The target is a RidA family protein from an unclassified Streptomyces.

Target sequence: MSGGPVFTSGQGPLDPATNEMPADFAAQATRVLSNLVAVFEAAGSSKDRIVKCTCYLSDRKNFPEFNRVYREFFADCSPLPARTTVVAQLVREGVLVEIDAVAEV

Starting nanobody, numbered sequentially along the chain: QVQLQESGGGLVQAGGSLRLSCKASGIIVSRDIMTWYRQAPGKERELVALILGRSFTHTVDSVKGRFTISRDNVQNTVYLEMNNLKPEDTAVYYCNAGGVGSPKQYWGQGTQVTVSS

Predicted structure:
């Protein structure tokens, strides 16, 4: 029997190899989601095993585009992860989106 | 192993068009985030366009309306159609794959685009 669920810290839009981030919201959102999957894969999980995402946006105006990116990213998953999305002032300058998540192993 | 091979670059007059191709092996382009970057001499590499999922595409403001990213899932190839080219578009263009199912980013060797005035 494997261990229990895996929890991530908040994942930002930084490229882990270069510590750079894109300026555009859609590019940041896709990077955050890919960073989440990379963390879970390193822990022995996968995208289709993610069960919950908590999403933090810096500006509510980005919510419609975030919905499009999120839905497309998880389009091959059934069910989609449960999601809570809120607007928050994020700690690092330039960050427009941050996500933490929980996955089964 | 993952390989990305760009082609389709060259010398073109301002106002002209080029279509870049990125043929992939070792990944499935429809299941990954595929991105075009470019790097002009003495400048940082910058994101140009990306494609993910069934239909989501994004292009940066500086090329919006002129560049279109697309892919052919049968040939496992991603394209960048570049129209109304300007001298400031001169750069090496790189194909990138990464972010789904792997923590690594994969890069092609690049293809040179030179736009003369």
């Amino acid at each position: 029997m494997s261990g229990g669920p895996v929890f991530t810290s908040g994942q930002g839009p930084l490229d882990p190899a270069t510590n750079e981030m894109p300026a555009d919201f859609a590019a940041q959102a896709t990077r955050v989601l890919s960073n989440l999957v990379a963390v879970f894969e390193a822990a022995g999980s996968s995208k289709d095993r993610i069960v919950k995402c908590t999403c933090y946006l810096s500006d509510r105006k980005n919510f419609p585009e975030f919905n499009r990116v999120y839905r497309e990213f998880f389009a091959d998953c059934s069910p989609l992860p449960a999601r809570t999305t809120v607007v928050a002032q994020l700690v690092r300058e330039g960050v427009l989106v941050e996500i933490d998540a929980v996955a089964e192993v | 192993q993952v390989q990305l091979q760009e082609s389709g670059g060259g010398l073109v007059q301002a106002g002209g068009s080029l279509r870049l191709s990125c043929k992939a092996s070792g990944i499935i382009v429809s299941r990954d985030i595929m991105t075009w970057y470019r790097q002009a001499p003495g400048k940082e590499r910058e994101l140009v366009a990306l494609i993910l999922g069934r239909s989501f595409t994004h292009t940066v403001d500086s090329v919006k309306g002129r560049f279109t990213i697309s892919r052919d899932n049968v040939q496992n190839t991603v394209y960048l159609e570049m129209n109304n080219l300007k001298p400031e578009d001169t750069a090496v263009y790189y194909c990138n794959a990464g972010g789904v199912g792997s923590p690594k980013q994969y890069w092609g060797q690049g293809t040179q685009v030179t736009v003369s005035s």

All structures and effects on binding here are computed predictions, not measured results.

Does p.Ser102Leu reduce the binder's predicted affinity for the target?

Result: No, it seems steady. Ser102, in CDR3, only grazes the target's Ala38, and leucine finds no lasting partner, so its larger hydrophobic surface apparently goes unused. The starting design remains the incumbent.

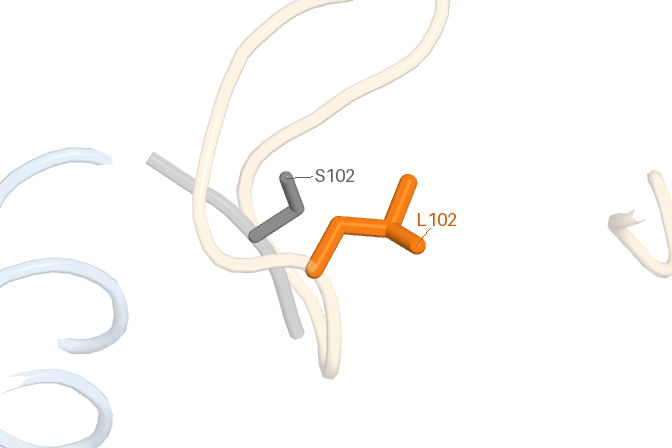
The p.Ser102Leu site, with no target residue near enough to draw; close-ups show old side chains in gray, new ones in orange and target residues in blue. The close-ups each come from a single predicted structure, whose polar contacts are dashed; a bond that most other predictions lack is treated as absent in the text.

If you tried p.Phe56Met, what outcome for binding would you anticipate?

Result: A predicted decline. Phe56, in CDR2, lies against Arg68, Val69 and Glu72 on a target helix. The mutant cannot be placed reliably, but a flexible methionine probably covers that surface less well than a flat ring.

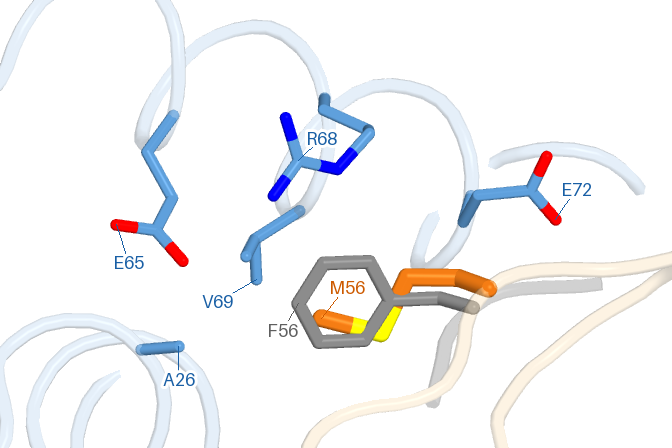
p.Phe56Met beside target Glu65, Arg68, Val69 and Glu72.

How is the computed favourability of binding affected by p.Leu52Lys?

Result: It goes down. Leu52, in CDR2, nestles among the target's Thr30, Glu72 and Phe73. The mutant's pose is uncertain; burying a charge in this largely nonpolar spot may cost more than the nearby glutamate repays.

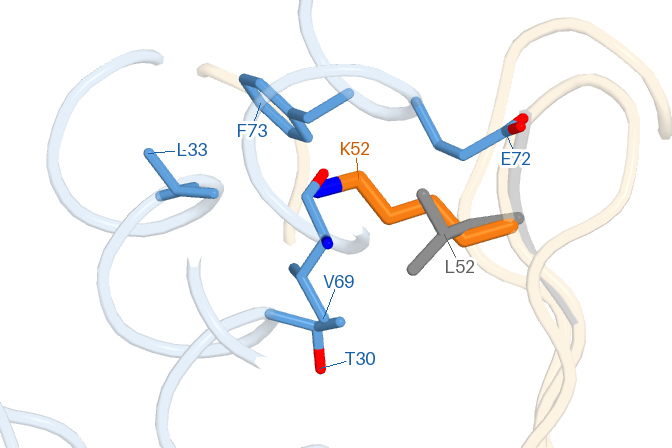
p.Leu52Lys overlaid on the earlier pose, near target Thr30, Glu72 and Phe73.

Is my colleague right to expect p.Arg54Asn to bind more poorly than the incumbent?

Result: Yes, the prediction agrees. Arg54, in CDR2, makes a backbone hydrogen bond to the target's Glu72 and rests against its Ala75. No dependable pose emerges with asparagine, which could keep the backbone bond but lacks arginine's reach and charge.

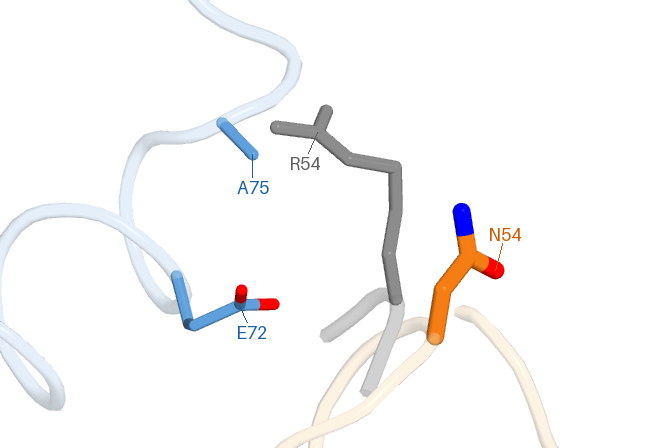
p.Arg54Asn overlaid on the earlier pose, near target Glu72 and Ala75.

I only have budget for mutants predicted to improve binding. Does p.Gly101Pro qualify?

Result: It doesn't; modelled binding goes down. Gly101, in CDR3, brushes the target's Val37 and Glu41. The mutant's placement is unresolved, though proline restricts the backbone and removes its amide hydrogen, and the loop may tolerate this poorly.

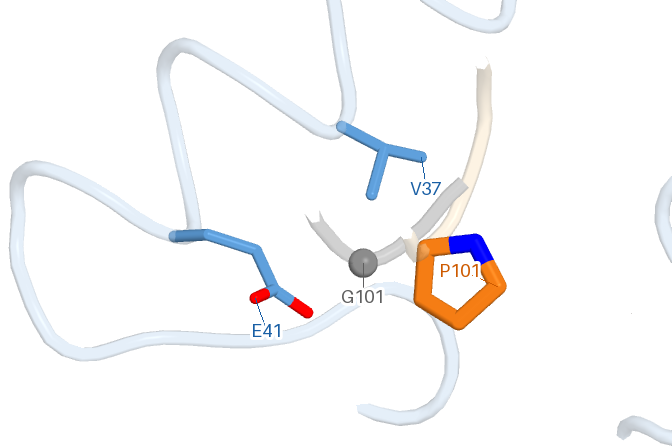
p.Gly101Pro overlaid on the earlier pose, near target Val37 and Glu41.

Might you tell me whether p.Gly99Glu makes for a weaker predicted binder?

Result: Not weaker, just about equivalent. Glycine and glutamate alike only skim the target's Ser34 from CDR3. The binder's Pro103 and Gln105 gain contacts with the target's Pro16 and Asp15, respectively, without evident benefit. The incumbent stays.

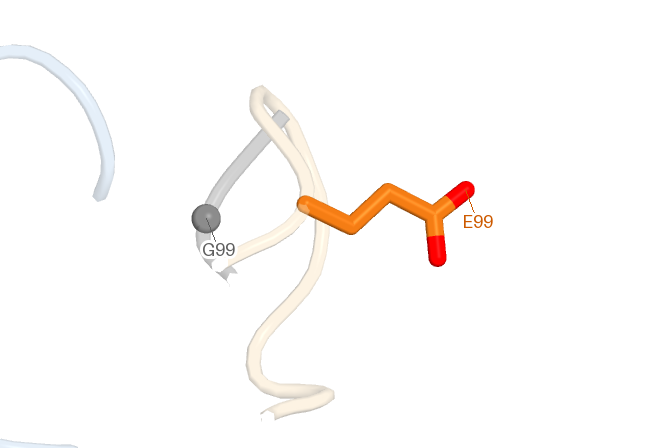
p.Gly99Glu with the old binder overlaid on the new pose and no target residue near enough to draw.

Does p.Gly99Tyr reduce the modelled affinity?

Result: Yes, it seems to decrease. Glycine's light touch on the target's Ser34 gives way to an uncertain pose. Since glutamate is tolerated, glycine is not essential here; the bulky, rigid ring may be the difficulty.

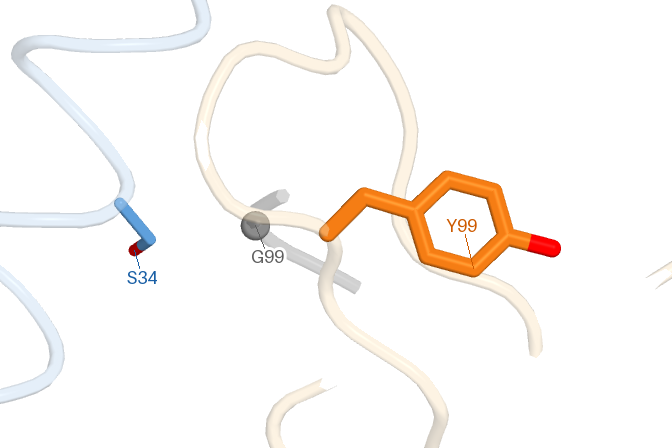
p.Gly99Tyr overlaid on the earlier pose, near target Ser34.

What would you anticipate for binding with p.Phe56Tyr?

Result: A predicted improvement. Tyrosine keeps the ring against the target's Arg68, Val69 and Glu72, and adds packing and a hydrogen bond with its Glu65. The hydroxyl plausibly supplies a polar partner at the patch's edge without sacrificing the aromatic fit. The binder's Leu47 and Leu50 also gain contacts with the target's Ala27 and Thr30, respectively. This mutant becomes the incumbent.

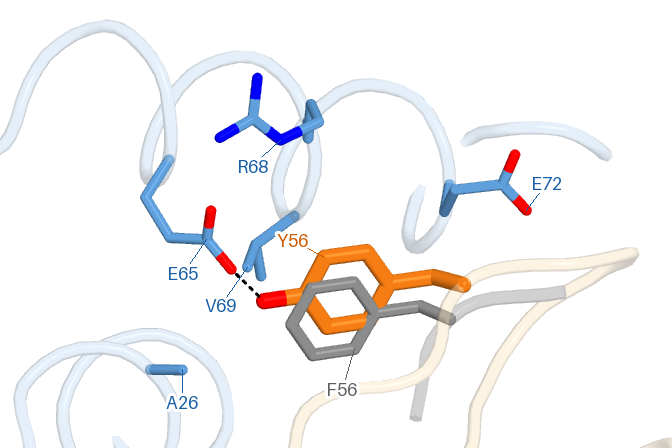
p.Phe56Tyr beside target Glu65, Arg68, Val69 and Glu72.

What does p.Leu52Phe do to the computed favourability of binding?

Result: It goes up. Phenylalanine retains leucine's contacts with the target's Thr30, Glu72 and Phe73 and also reaches Val69. Better nonpolar filling seems to outweigh two losses: binder Leu50 leaves target Thr30, and binder Ser55 loses one hydrogen bond to target Glu72. The change is carried forward with Tyr56.

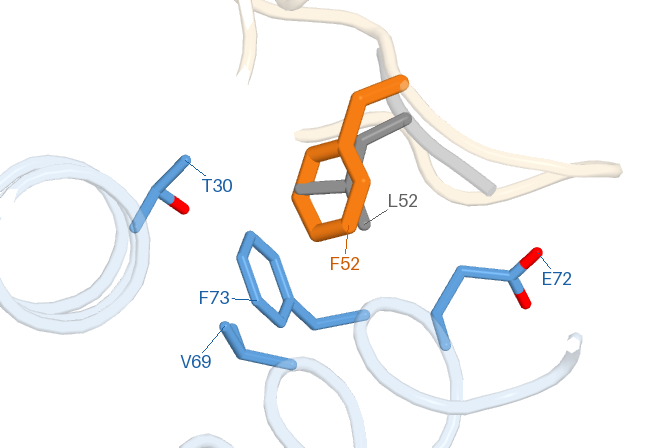
p.Leu52Phe among target Thr30, Val69, Glu72 and Phe73.

My colleague expects p.Ser55Asp to bind more poorly than the incumbent. Would you agree?

Result: Yes, and the predicted loss is large. This CDR2 position keeps its backbone hydrogen bond to the target's Glu72, but aspartate brings a second negative charge close to that glutamate, making repulsion the likely cause. The binder's Tyr56 also stops packing against the target's Glu65.

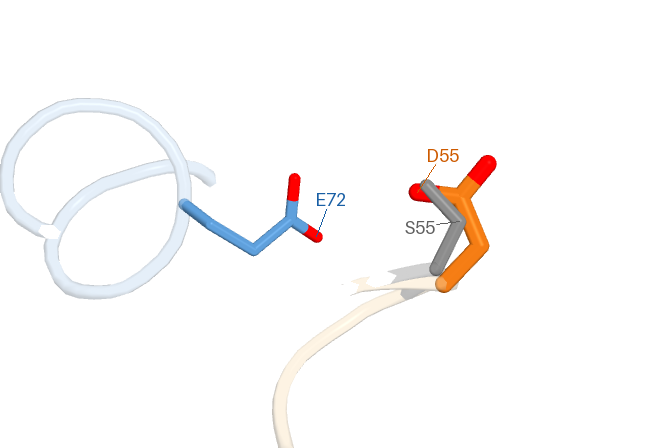
p.Ser55Asp beside target Glu72.

If only predicted gains earn funding, does p.Thr57Ile qualify?

Result: It doesn't; computed binding declines. Neither residue at this CDR2 position makes lasting contact with the target. The binder's Ile33 loses its packing on the target's Thr30, which hints at an indirect effect, but the contacts give no clear explanation.

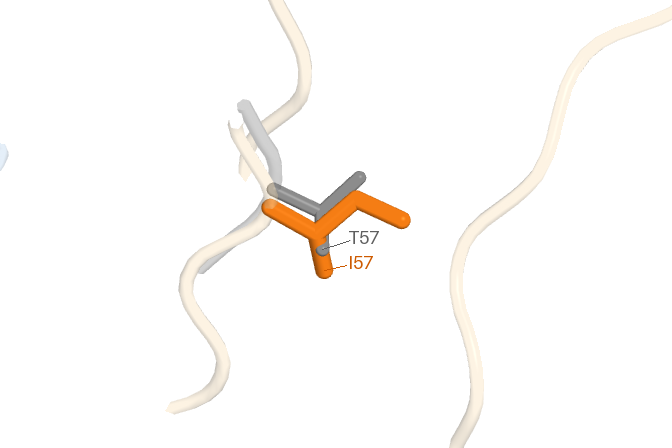
p.Thr57Ile, with no target residue near enough to draw.

I was wondering whether p.Tyr56Lys weakens predicted binding.

Result: Yes, greatly. Tyrosine hydrogen-bonds to the target's Glu65 and covers its Arg68, Val69 and Glu72, whereas the lysine mutant has no trustworthy pose. Two glutamates might seem to invite a positive charge, but Arg68 is close too. Taken with methionine, this suggests that the site needs a ring.

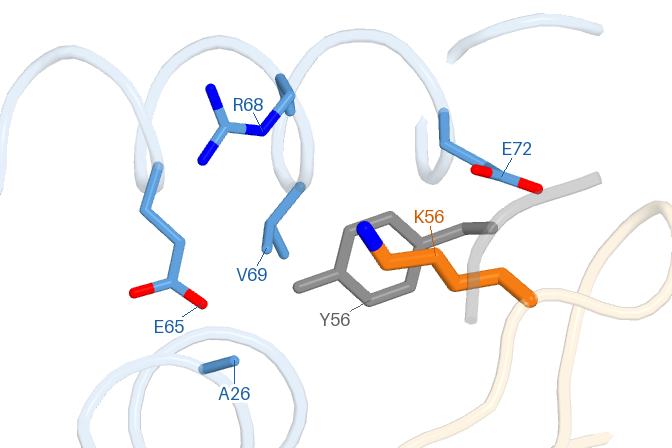
p.Tyr56Lys beside target Glu65, Arg68, Val69 and Glu72.

Does p.Ser55Ile lower the computed affinity?

Result: No, it seems to hold steady. The backbone hydrogen bond to the target's Glu72 survives. That isoleucine is tolerated suggests aspartate's problem is its charge rather than its size. The incumbent keeps Ser55.

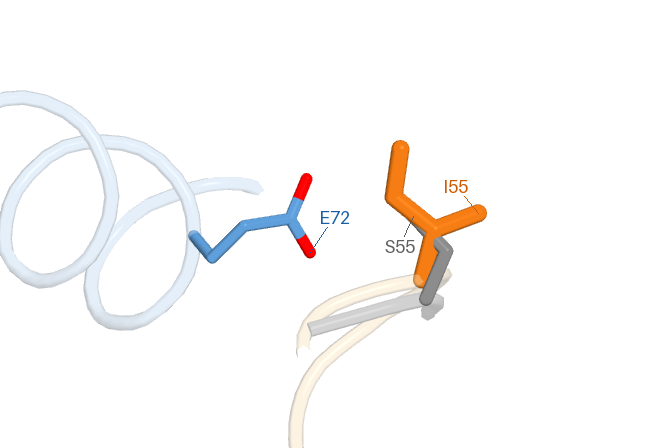
p.Ser55Ile beside target Glu72.

If you tried p.Ile33Ala, how would you expect binding to respond?

Result: With a steep predicted decline. Ile33, in CDR1, presses against the target's Thr30, which alanine scarcely reaches. Nearby contacts rearrange: the binder's Leu50 trades the target's Ala27 for Ala26, and the binder's Leu47 replaces Val60 against the target's Asp24. Isoleucine's bulk probably helps seat this whole face.

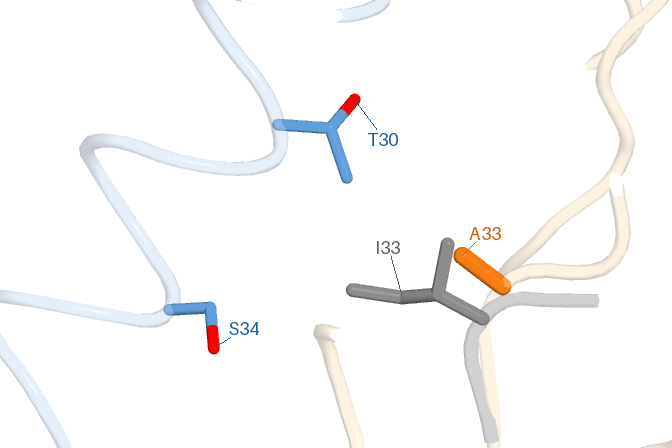
p.Ile33Ala near target Thr30 and Ser34.

How does p.Gly98Asn affect the modelled favourability of binding?

Result: It rises. Gly98, in CDR3, has no lasting target contact, and asparagine only grazes the target's Arg31. So faint a contact hardly explains the gain; replacing a flexible glycine may steady the loop. This mutant becomes the incumbent.

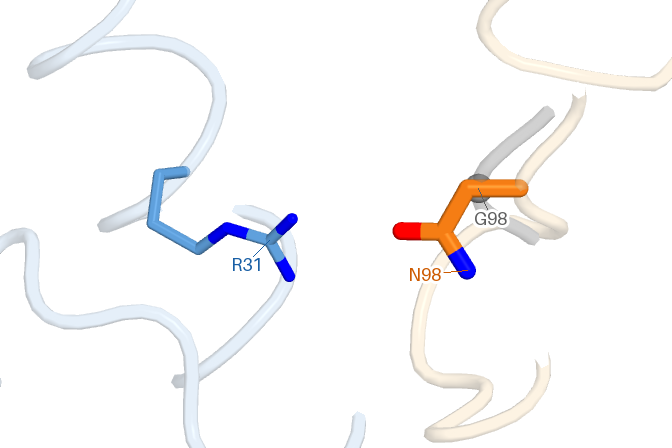
p.Gly98Asn near target Arg31.

Is it true, as my colleague thinks, that p.Gly101Tyr should bind more poorly than the incumbent?

Result: Yes, the prediction sides with your colleague. In the incumbent, the Gly101 backbone hydrogen-bonds to the target's Ser34. Tyrosine instead lies against the target's Lys47 and hydrogen-bonds to its Asp76, while the binder's Val100 leaves target Val37 for Lys47. Even a new salt bridge, from binder Arg45 to target Glu20, does not compensate. As with proline, the loop may be unable to keep the fit that glycine allows.

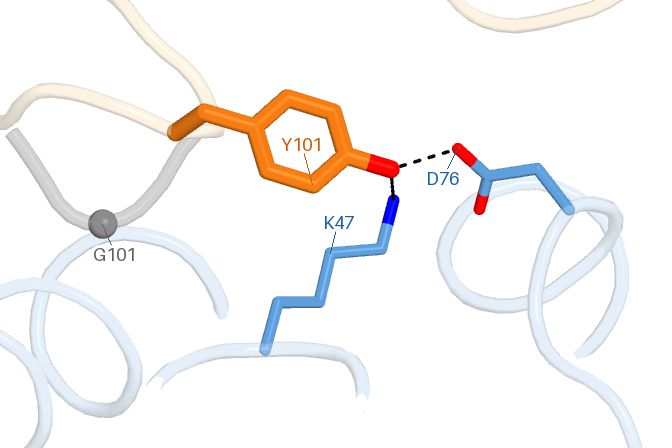
p.Gly101Tyr near target Lys47 and Asp76, with the old binder overlaid on the new pose.

The best design overall carries p.Leu52Phe + p.Phe56Tyr + p.Gly98Asn. It is predicted to bind far better than the start, with a confidently modelled interface.

Final sequence: QVQLQESGGGLVQAGGSLRLSCKASGIIVSRDIMTWYRQAPGKERELVALIFGRSYTHTVDSVKGRFTISRDNVQNTVYLEMNNLKPEDTAVYYCNANGVGSPKQYWGQGTQVTVSS

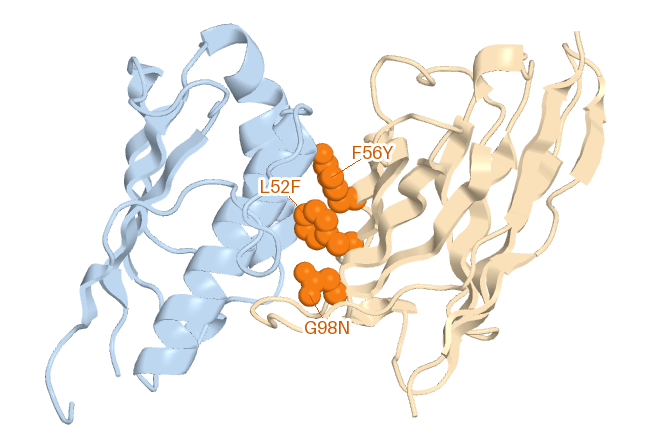
The final complex, with the target pale blue, the binder pale orange and the changed side chains as orange spheres.

What, then, does this target want from a binder? The predictions favor two aromatic rings in CDR2: Phe52 against the target's Thr30, Val69, Glu72 and Phe73, and Tyr56 along its Arg68, Val69 and Glu72, with a hydroxyl for Glu65. They also favor keeping Ile33's nonpolar bulk against the target's Thr30, along with Arg54 and Thr57. The backbone at binder positions 54 and 55 holds the target's Glu72, and either neutral side chain tried at 55 serves.

In CDR3, the predictions prefer asparagine at 98 and glycine at 101, whose backbone meets the target's Ser34. The binder's Val100, against target Val37 and Phe73, and its His58, hydrogen-bonded to target Asp24, also support the modelled interface, though neither is varied here.

The predictions argue against lysine at binder position 52, methionine or lysine at 56, a negative charge at 55, a shrunken side chain at 33, tyrosine at 99, and proline or tyrosine at 101.